Target, GIY-YIG domain-containing protein from Parcubacteria group: MHFVYIIQHTQNKQIYIGCTNDLERRLFEHNIGQTTATHRISGEWVLRYAEMYIDRQNALARENKLKHHGSAKQKLLKRIQKSLL
Starting binder, a 94-residue minibinder: QNLPELDIEIDEKGKITVRVYGKDKDDNELEIVFTNSDPEKYSQKEALIEGLEGAMKMLEVYAKTEIKDEKEREKVLKFWNEKLKNQIERVKKQ

This is the structural model for those sequences.
């Protein structure tokens, strides 16, 4: 099982989009600052959205689309905006 | 604060949509979407079972981050797990 996820920092409201096969471990890593993308702003990252994929390549393609195609990202963020802080 | 509700929808093509929503003081909701993008690679039954099991794992992670009171978290997880396990058993009997 592969997850395309959105986490948000509760203090500065910053959003990060990622992909993992172990969501709990990845959230822990983000919160202790052991990831390249979130190491500067450790602690208080919370899960706000996730999509589940059986196929790894489909999960990676979705992550890539959300990170590199602003219209897909904005469409998703509008759809889940009540879930964001 | 009211605990989040769980809604599980399964369409004709075997796409699972799990929605977690409730009415906290800020009216927050989550959308959790499962998609079985390659149903031809997997039997629809296998894809559905794995997806429901994945939803259970994802909801466990959500509860740990959003429900701080341990007693409330355990209640919610028990309720969600019972719902999802019942769906898994129904699929297995098909």

Q: Where on the target does the binder sit?

A: The centre of the site is the target strand running from Trp45 to Tyr53, with Phe3 on a neighbouring strand. Helix residues Leu23, Glu24, Leu27, Asn58, Arg79, Lys82 and Ser83 surround it, as do Met1, Glu44, Ile54 and Asp55 in loops. The surface therefore mixes greasy patches with charges of both signs. The binder meets it mainly with its third strand, its first helix and the loop between them.

Q: How are the results known?

A: Structures and changes in binding alike are computed, not measured. Each candidate is compared with the template, the best design so far.

### Position 42

Q: Tyr42 lies in the binder loop after the third strand. What does the replacement Tyr42 to Leu do?

A: The modelled interface deteriorates, and the template stays unchanged. Tyr42 rests against the target's Ile54. The model gives no dependable placement for the Leu version, so its contacts cannot be read. Leu is greasy too, but smaller and without a ring, so it may cover Ile54 less well.

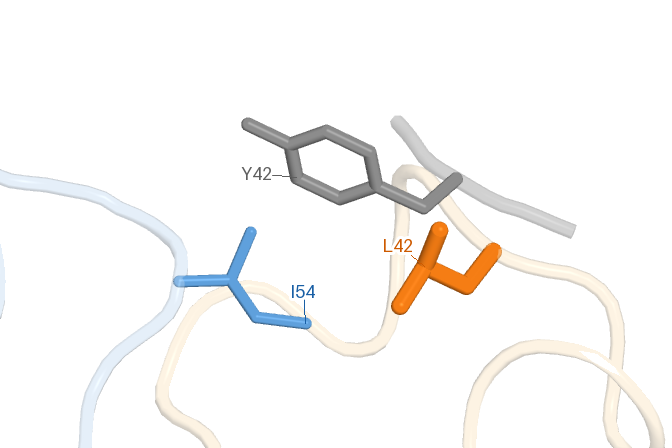
Tyr42 to Leu near the target's Ile54, with the old side chain gray, the new one orange and the target blue. In every panel, a dashed line is a polar contact in that particular model; only those that persist from model to model count as bonds in the text.

### Positions 41, 54 and 55

Q: How does a candidate fare with Lys41 to Tyr in the same loop, plus Gly54 to Val and Ala55 to Tyr on the first helix?

A: It is predicted to diminish binding by a wide margin, so the template is kept. Lys41 forms a salt bridge with the target's Asp55, Ala55 sits against Met52, and Gly54 only grazes Met1, Phe3 and Met52. No trustworthy pose emerges for the trio. Tyr carries no positive charge to pair with Asp55, which may contribute, but the three effects cannot be separated.

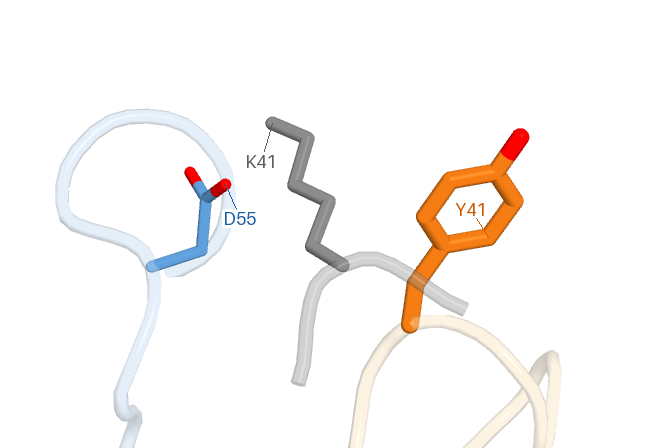
Lys41 to Tyr, shown with the target's Asp55.

### Position 62

Q: Tyr62 to Phe, on the first helix, removes a single hydroxyl group. Does that matter?

A: The prediction says yes: the interface becomes worse, and the template holds. The contacts do not explain why. Tyr62 only lightly touches the target's Leu47, and the model is unsure where the Phe version sits. The hydroxyl may be useful in a way the contacts do not capture.

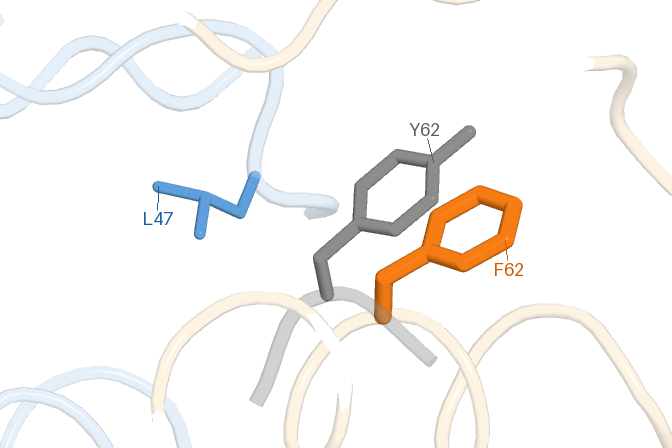
Tyr62 to Phe, shown with the target's Leu47.

### Positions 29, 31 and 66

Q: Here Glu29 to Asp and Glu31 to Val fall on the third strand, and Glu66 to Phe on the first helix. What is the combined effect?

A: Predicted binding drops, leaving the template in place. Glu66 makes a salt bridge with the target's Arg48, Glu29 lies along Lys82, and Glu31 just reaches Ser83. The new contacts are too uncertain to describe. Two of the replacements remove negative charge beside a basic part of the target, a plausible cost, though no single one can be blamed.

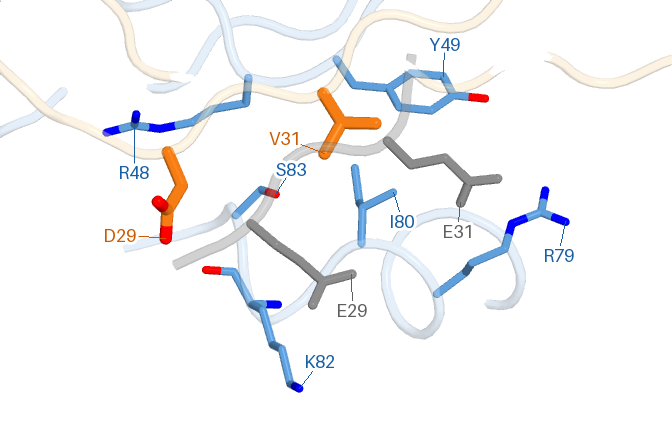
Glu31 to Val and Glu29 to Asp, among the target's Arg48, Tyr49, Arg79, Ile80, Lys82 and Ser83.

### Positions 31, 61 and 66

Q: What if Glu31 to Val and Glu66 to Phe are instead joined by Val61 to Ile, on the first helix?

A: This candidate also loses to the template, which remains as it was. Val61 rests against the target's Leu23 and Glu24, and Ile is only slightly larger. Again no reliable pose is available. The loss of negative charge opposite Arg48 may weigh here too, but whether Ile61 helps or hurts stays hidden.

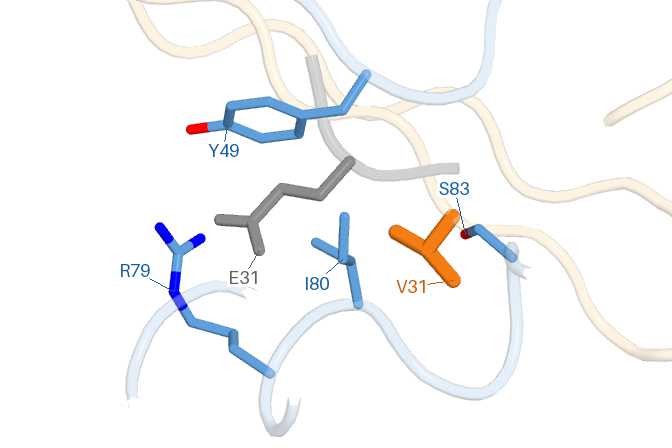
Glu31 to Val, near the target's Tyr49, Arg79, Ile80 and Ser83.

### Position 36

Q: Asn36 sits in the loop just after the third strand. What does Asn36 to Asp change?

A: The modelled interface improves, and this candidate becomes the template. Asn36 has no lasting contact with the target. Asp36 lies against Tyr53, and its side chain hydrogen-bonds to the backbone of Ile54 and Asp55 and to Asn58. Nearby, Glu31 gains backbone hydrogen bonds with Arg48 and Ala50, while Thr35 loses one with Met52. The charged Asp probably forms stronger hydrogen bonds than Asn in this polar corner.

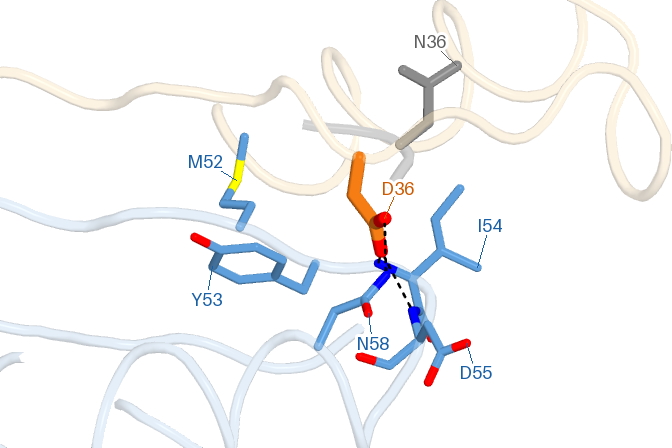
Asn36 to Asp, with the target's Met52, Tyr53, Ile54, Asp55 and Asn58.

### Positions 35, 50 and 66

Q: Thr35 to Ile lies next to Asp36, while Glu50 to Leu and Glu66 to Met are on the first helix. How do they perform together?

A: They are predicted to boost binding, and all three are carried into the new template. Leu50 settles against the target's Ile54, which Glu50 merely brushed. Ile35 still makes only light contact, with Met52 and Tyr53. Met66 holds nothing steadily, and the salt bridge from Glu66 to Arg48 is gone. A greasy side chain should suit Ile54 better than a charged one, although the gain belongs to the set.

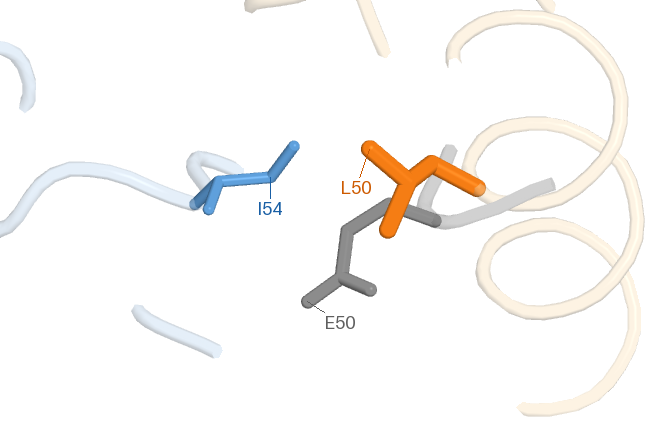
Glu50 to Leu, beside the target's Ile54.

### Position 55

Q: Ala55 faces the target from the first helix. What follows from Ala55 to Phe alone?

A: The interface deteriorates sharply in the model, so the template is retained. Ala55 has no lasting contact in this template, and the Phe version yields no pose worth trusting. Phe is far bulkier than Ala, so it may simply lack room.

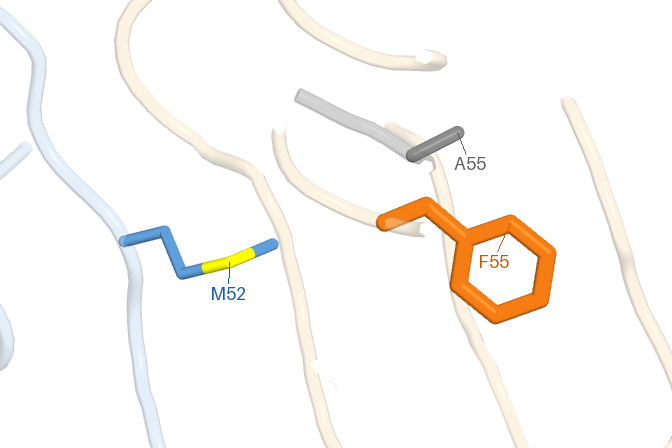
Ala55 to Phe, shown with the target's Met52.

### Positions 29, 31 and 64

Q: Another candidate combines Glu29 to Pro and Glu31 to Gln on the third strand with Lys64 to Ala on the first helix. Can the template do without these charges?

A: Apparently not: predicted binding falls heavily, and the template stands. Pro29 keeps the target's Ser83 but leaves Lys82. Gln31 still touches Tyr49 and keeps its backbone bond with Ala50, yet loses the salt bridge with Arg79. Ala64 remains near Glu24 without the salt bridge Lys64 made. The lost charge pairs are a likely cause, shared among the three.

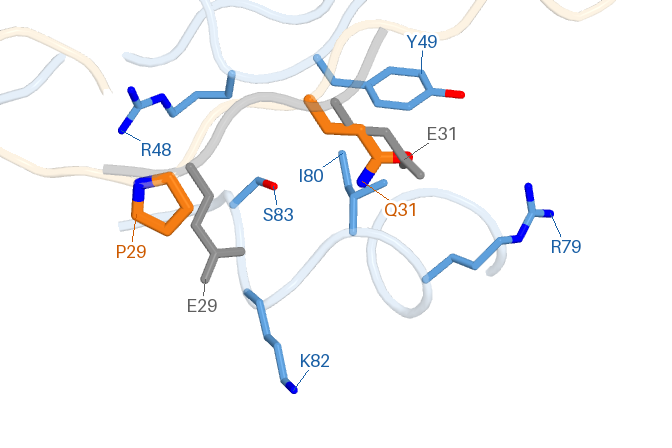
Glu31 to Gln and Glu29 to Pro, among the target's Arg48, Tyr49, Arg79, Ile80, Lys82 and Ser83.

### Position 34

Q: Phe34 is near the end of the third strand. Is Phe34 to Val tolerated?

A: No, the modelled interface becomes far worse, and the template is not replaced. Phe34 covers both Met52 and Ile54 of the target, whereas Val34 reaches only Met52. Asp36 also loses its hydrogen bond to the backbone of Asp55. Val is smaller and has no ring, so it probably leaves part of this greasy patch uncovered.

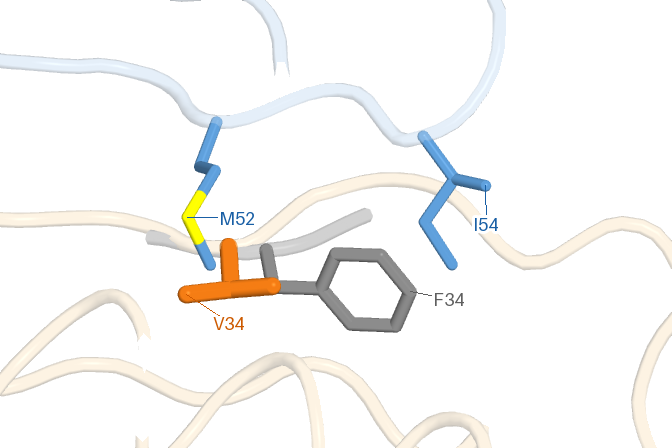
Phe34 to Val, with the target's Met52 and Ile54.

### Positions 31, 34 and 50

Q: What comes of Glu31 to Tyr and Phe34 to Met on the third strand, with Leu50 to Val on the first helix?

A: A large predicted loss, so the template carries on. Tyr31 keeps the target's Tyr49 and adds Ile80, and its side chain hydrogen-bonds to the backbone of Arg79, but the salt bridge with Arg79 disappears. Met34 turns to Glu51 and gives up Phe34's cover of Met52 and Ile54. Val50 still touches Ile54. An uncharged Tyr cannot replace the Glu-Arg charge pair, which may be part of the cost.

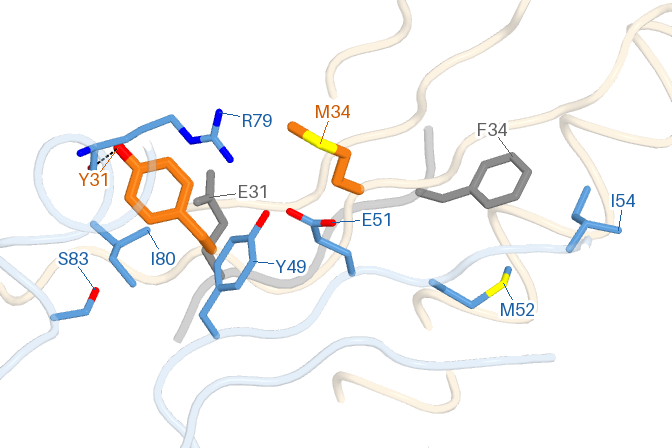
Glu31 to Tyr and Phe34 to Met, near the target's Tyr49, Glu51, Met52, Ile54, Arg79, Ile80 and Ser83.

### Positions 8, 31 and 36

Q: Ile8 to Leu is on the first strand, Glu31 to Val on the third, and Asp36 to Thr in the loop beyond. Where does this leave the binder?

A: Much worse off in the prediction, and the template is unchanged. The binder shifts on the target. Thr36 keeps only Ile54, losing Tyr53, Asn58 and every hydrogen bond Asp36 made. Val31 has just faint contacts and no salt bridge with Arg79. Position 8 touches nothing before or after. Both Thr and Val lack the negative charge they replace, a probable handicap.

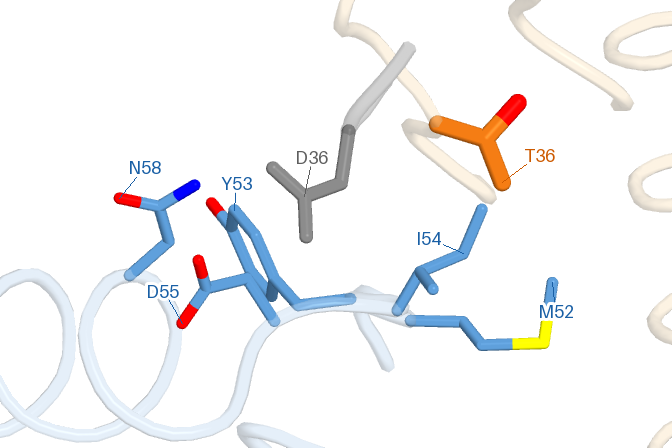
Asp36 to Thr, with the target's Met52, Tyr53, Ile54, Asp55 and Asn58.

### Positions 32, 34 and 36

Q: How does the template respond to Ile32 to Phe, Phe34 to Tyr and Asp36 to Gly?

A: Binding is predicted to diminish greatly, and the template survives. Phe32 keeps the target's Ala50 and adds Leu47, and Tyr34 holds both Met52 and Ile54. Gly36, however, has no lasting contact. With no side chain, Gly cannot make the hydrogen bonds of Asp36, which is the clearest loss here, though the other two replacements may also matter.

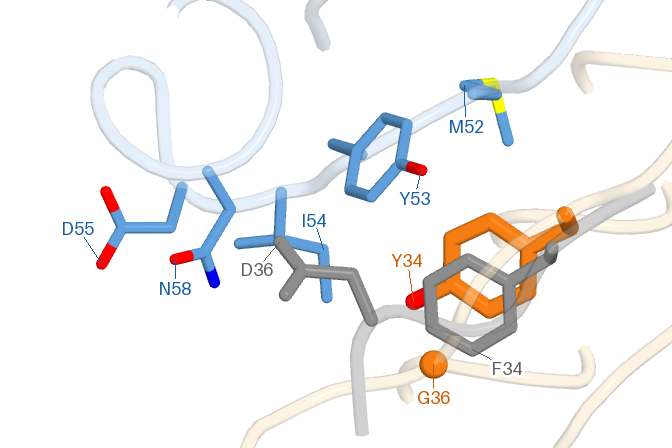
Asp36 to Gly and Phe34 to Tyr, with the target's Met52, Tyr53, Ile54, Asp55 and Asn58.

### Positions 32, 33 and 61

Q: Now Ile32 to Lys and Val33 to Leu sit side by side on the third strand, with Val61 to Trp on the first helix. Does the binding mode hold?

A: It does not: the modelled interface is far poorer, the binder adopts a different pose, and the template stays. Ile32 lay against the target's Ala50, Val61 against Phe3 and Leu23, and Val33 against Tyr49 and Glu51 with backbone bonds to Ala50 and Met52. None of the new residues keeps a firm contact. Lys32 puts a charge where a greasy side chain sat, one possible cause among several.

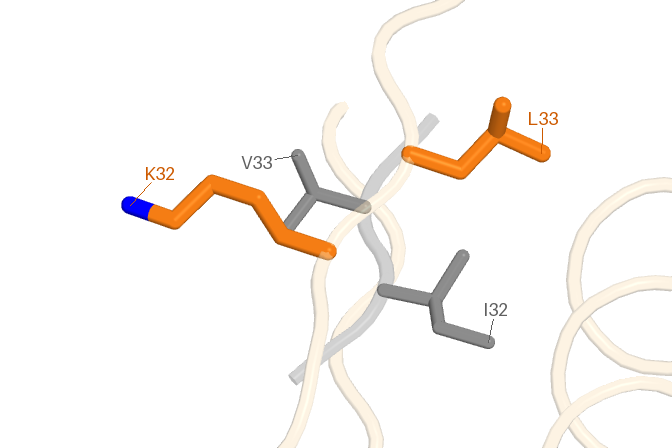
Val33 to Leu and Ile32 to Lys, with no target residue close enough to be drawn.

### Position 58

Q: Met58 points at the target from the first helix. What if Met58 to Gly removes that side chain?

A: Almost nothing changes in predicted binding, and the template is kept. Met58 rests against the target's Met52, which Gly58 scarcely reaches. Ile32 gains contact with Met52 while Val33 loses Glu51. The new Ile32 contact may offset the missing side chain.

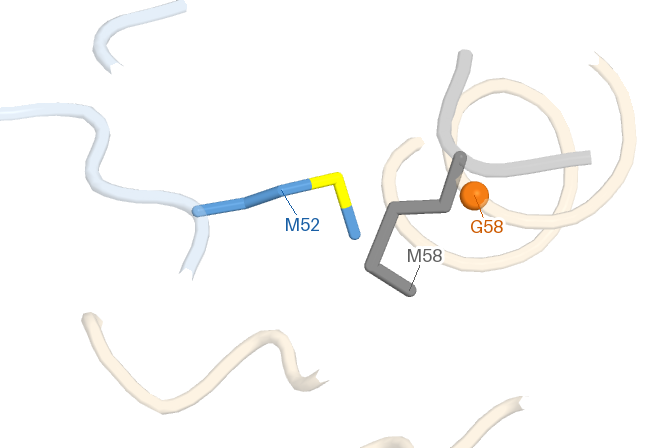
Met58 to Gly, beside the target's Met52.

### Positions 28, 55 and 58

Q: Asn28 to Ile, just before the third strand, is combined with Ala55 to Phe and Met58 to Gly on the first helix. What does the trio do?

A: The modelled interface improves, and the candidate becomes the template. Phe55 now rests against the target's Met52, and Ile28 against Ser83. The binder shifts, and Glu29 trades Lys82 and Ser83 for a salt bridge with Arg48. Phe55 alone fails and Gly58 alone is neutral, so the small Gly may make room for the large Phe. Ile28's share is unknown.

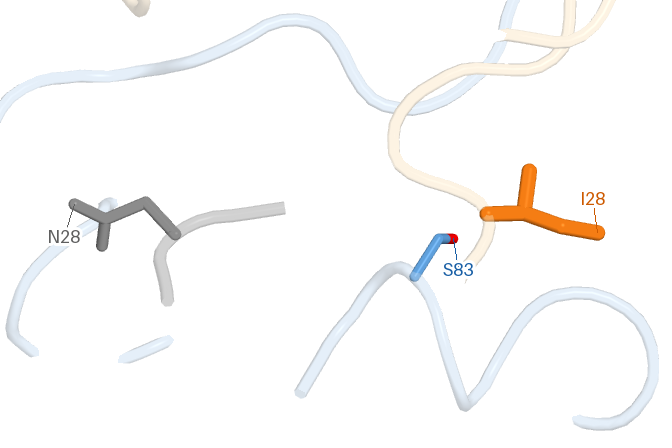
Asn28 to Ile, near the target's Ser83.

### The best design

Q: Which design finishes ahead?

A: The last template, predicted to bind far better than the starting binder. It carries Asn28 to Ile, Thr35 to Ile, Asn36 to Asp, Glu50 to Leu, Ala55 to Phe, Met58 to Gly and Glu66 to Met.

Best design: QNLPELDIEIDEKGKITVRVYGKDKDDIELEIVFIDSDPEKYSQKEALILGLEGFMKGLEVYAKTMIKDEKEREKVLKFWNEKLKNQIERVKKQ

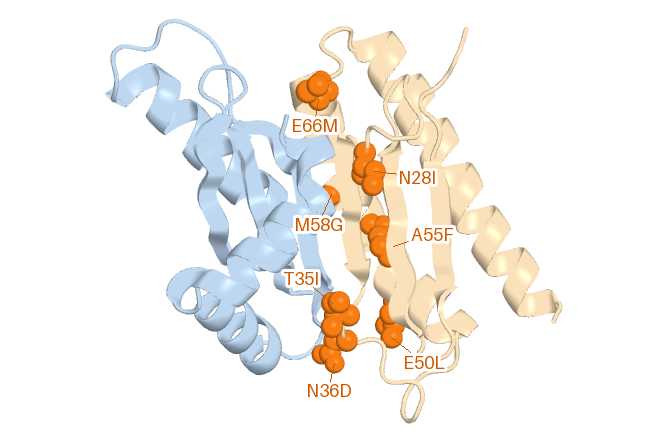
The whole complex, with the target pale blue, the binder pale orange and the side chains that differ from the start as orange spheres.

### What this target wants

Q: Which positions carry the interface, and what do they need?

A: The predictions favor a third strand whose backbone pairs with the target from Arg48 to Met52. On it, Phe34 covers Met52 and Ile54, and Val alone is a poor substitute. Asp36 is the best-supported polar contact: it beats Asn directly, and Thr and Gly appear only in losing groups. Glu31, facing Arg79, also looks worth keeping, though its replacements were never tried alone. In the loop, Tyr42 is favored over Leu against Ile54.

Q: And the first helix?

A: It appears to want greasy contacts framed by charge. Leu50 arrives in a winning group, and Phe55 succeeds only alongside Gly58 and Ile28. Val61 lies among Leu23, Leu27 and Leu47, while Lys64 pairs with Glu24. Tyr62 is favored over Phe for reasons that stay unclear.

Q: What should be avoided?

A: Removing charges that face opposite charges is risky, but not always fatal: Glu66 to Met sits in a winning group, while Glu66 to Phe sits in two losing ones. Shrinking Phe34 and adding bulk at position 55 without making room are both predicted to be costly.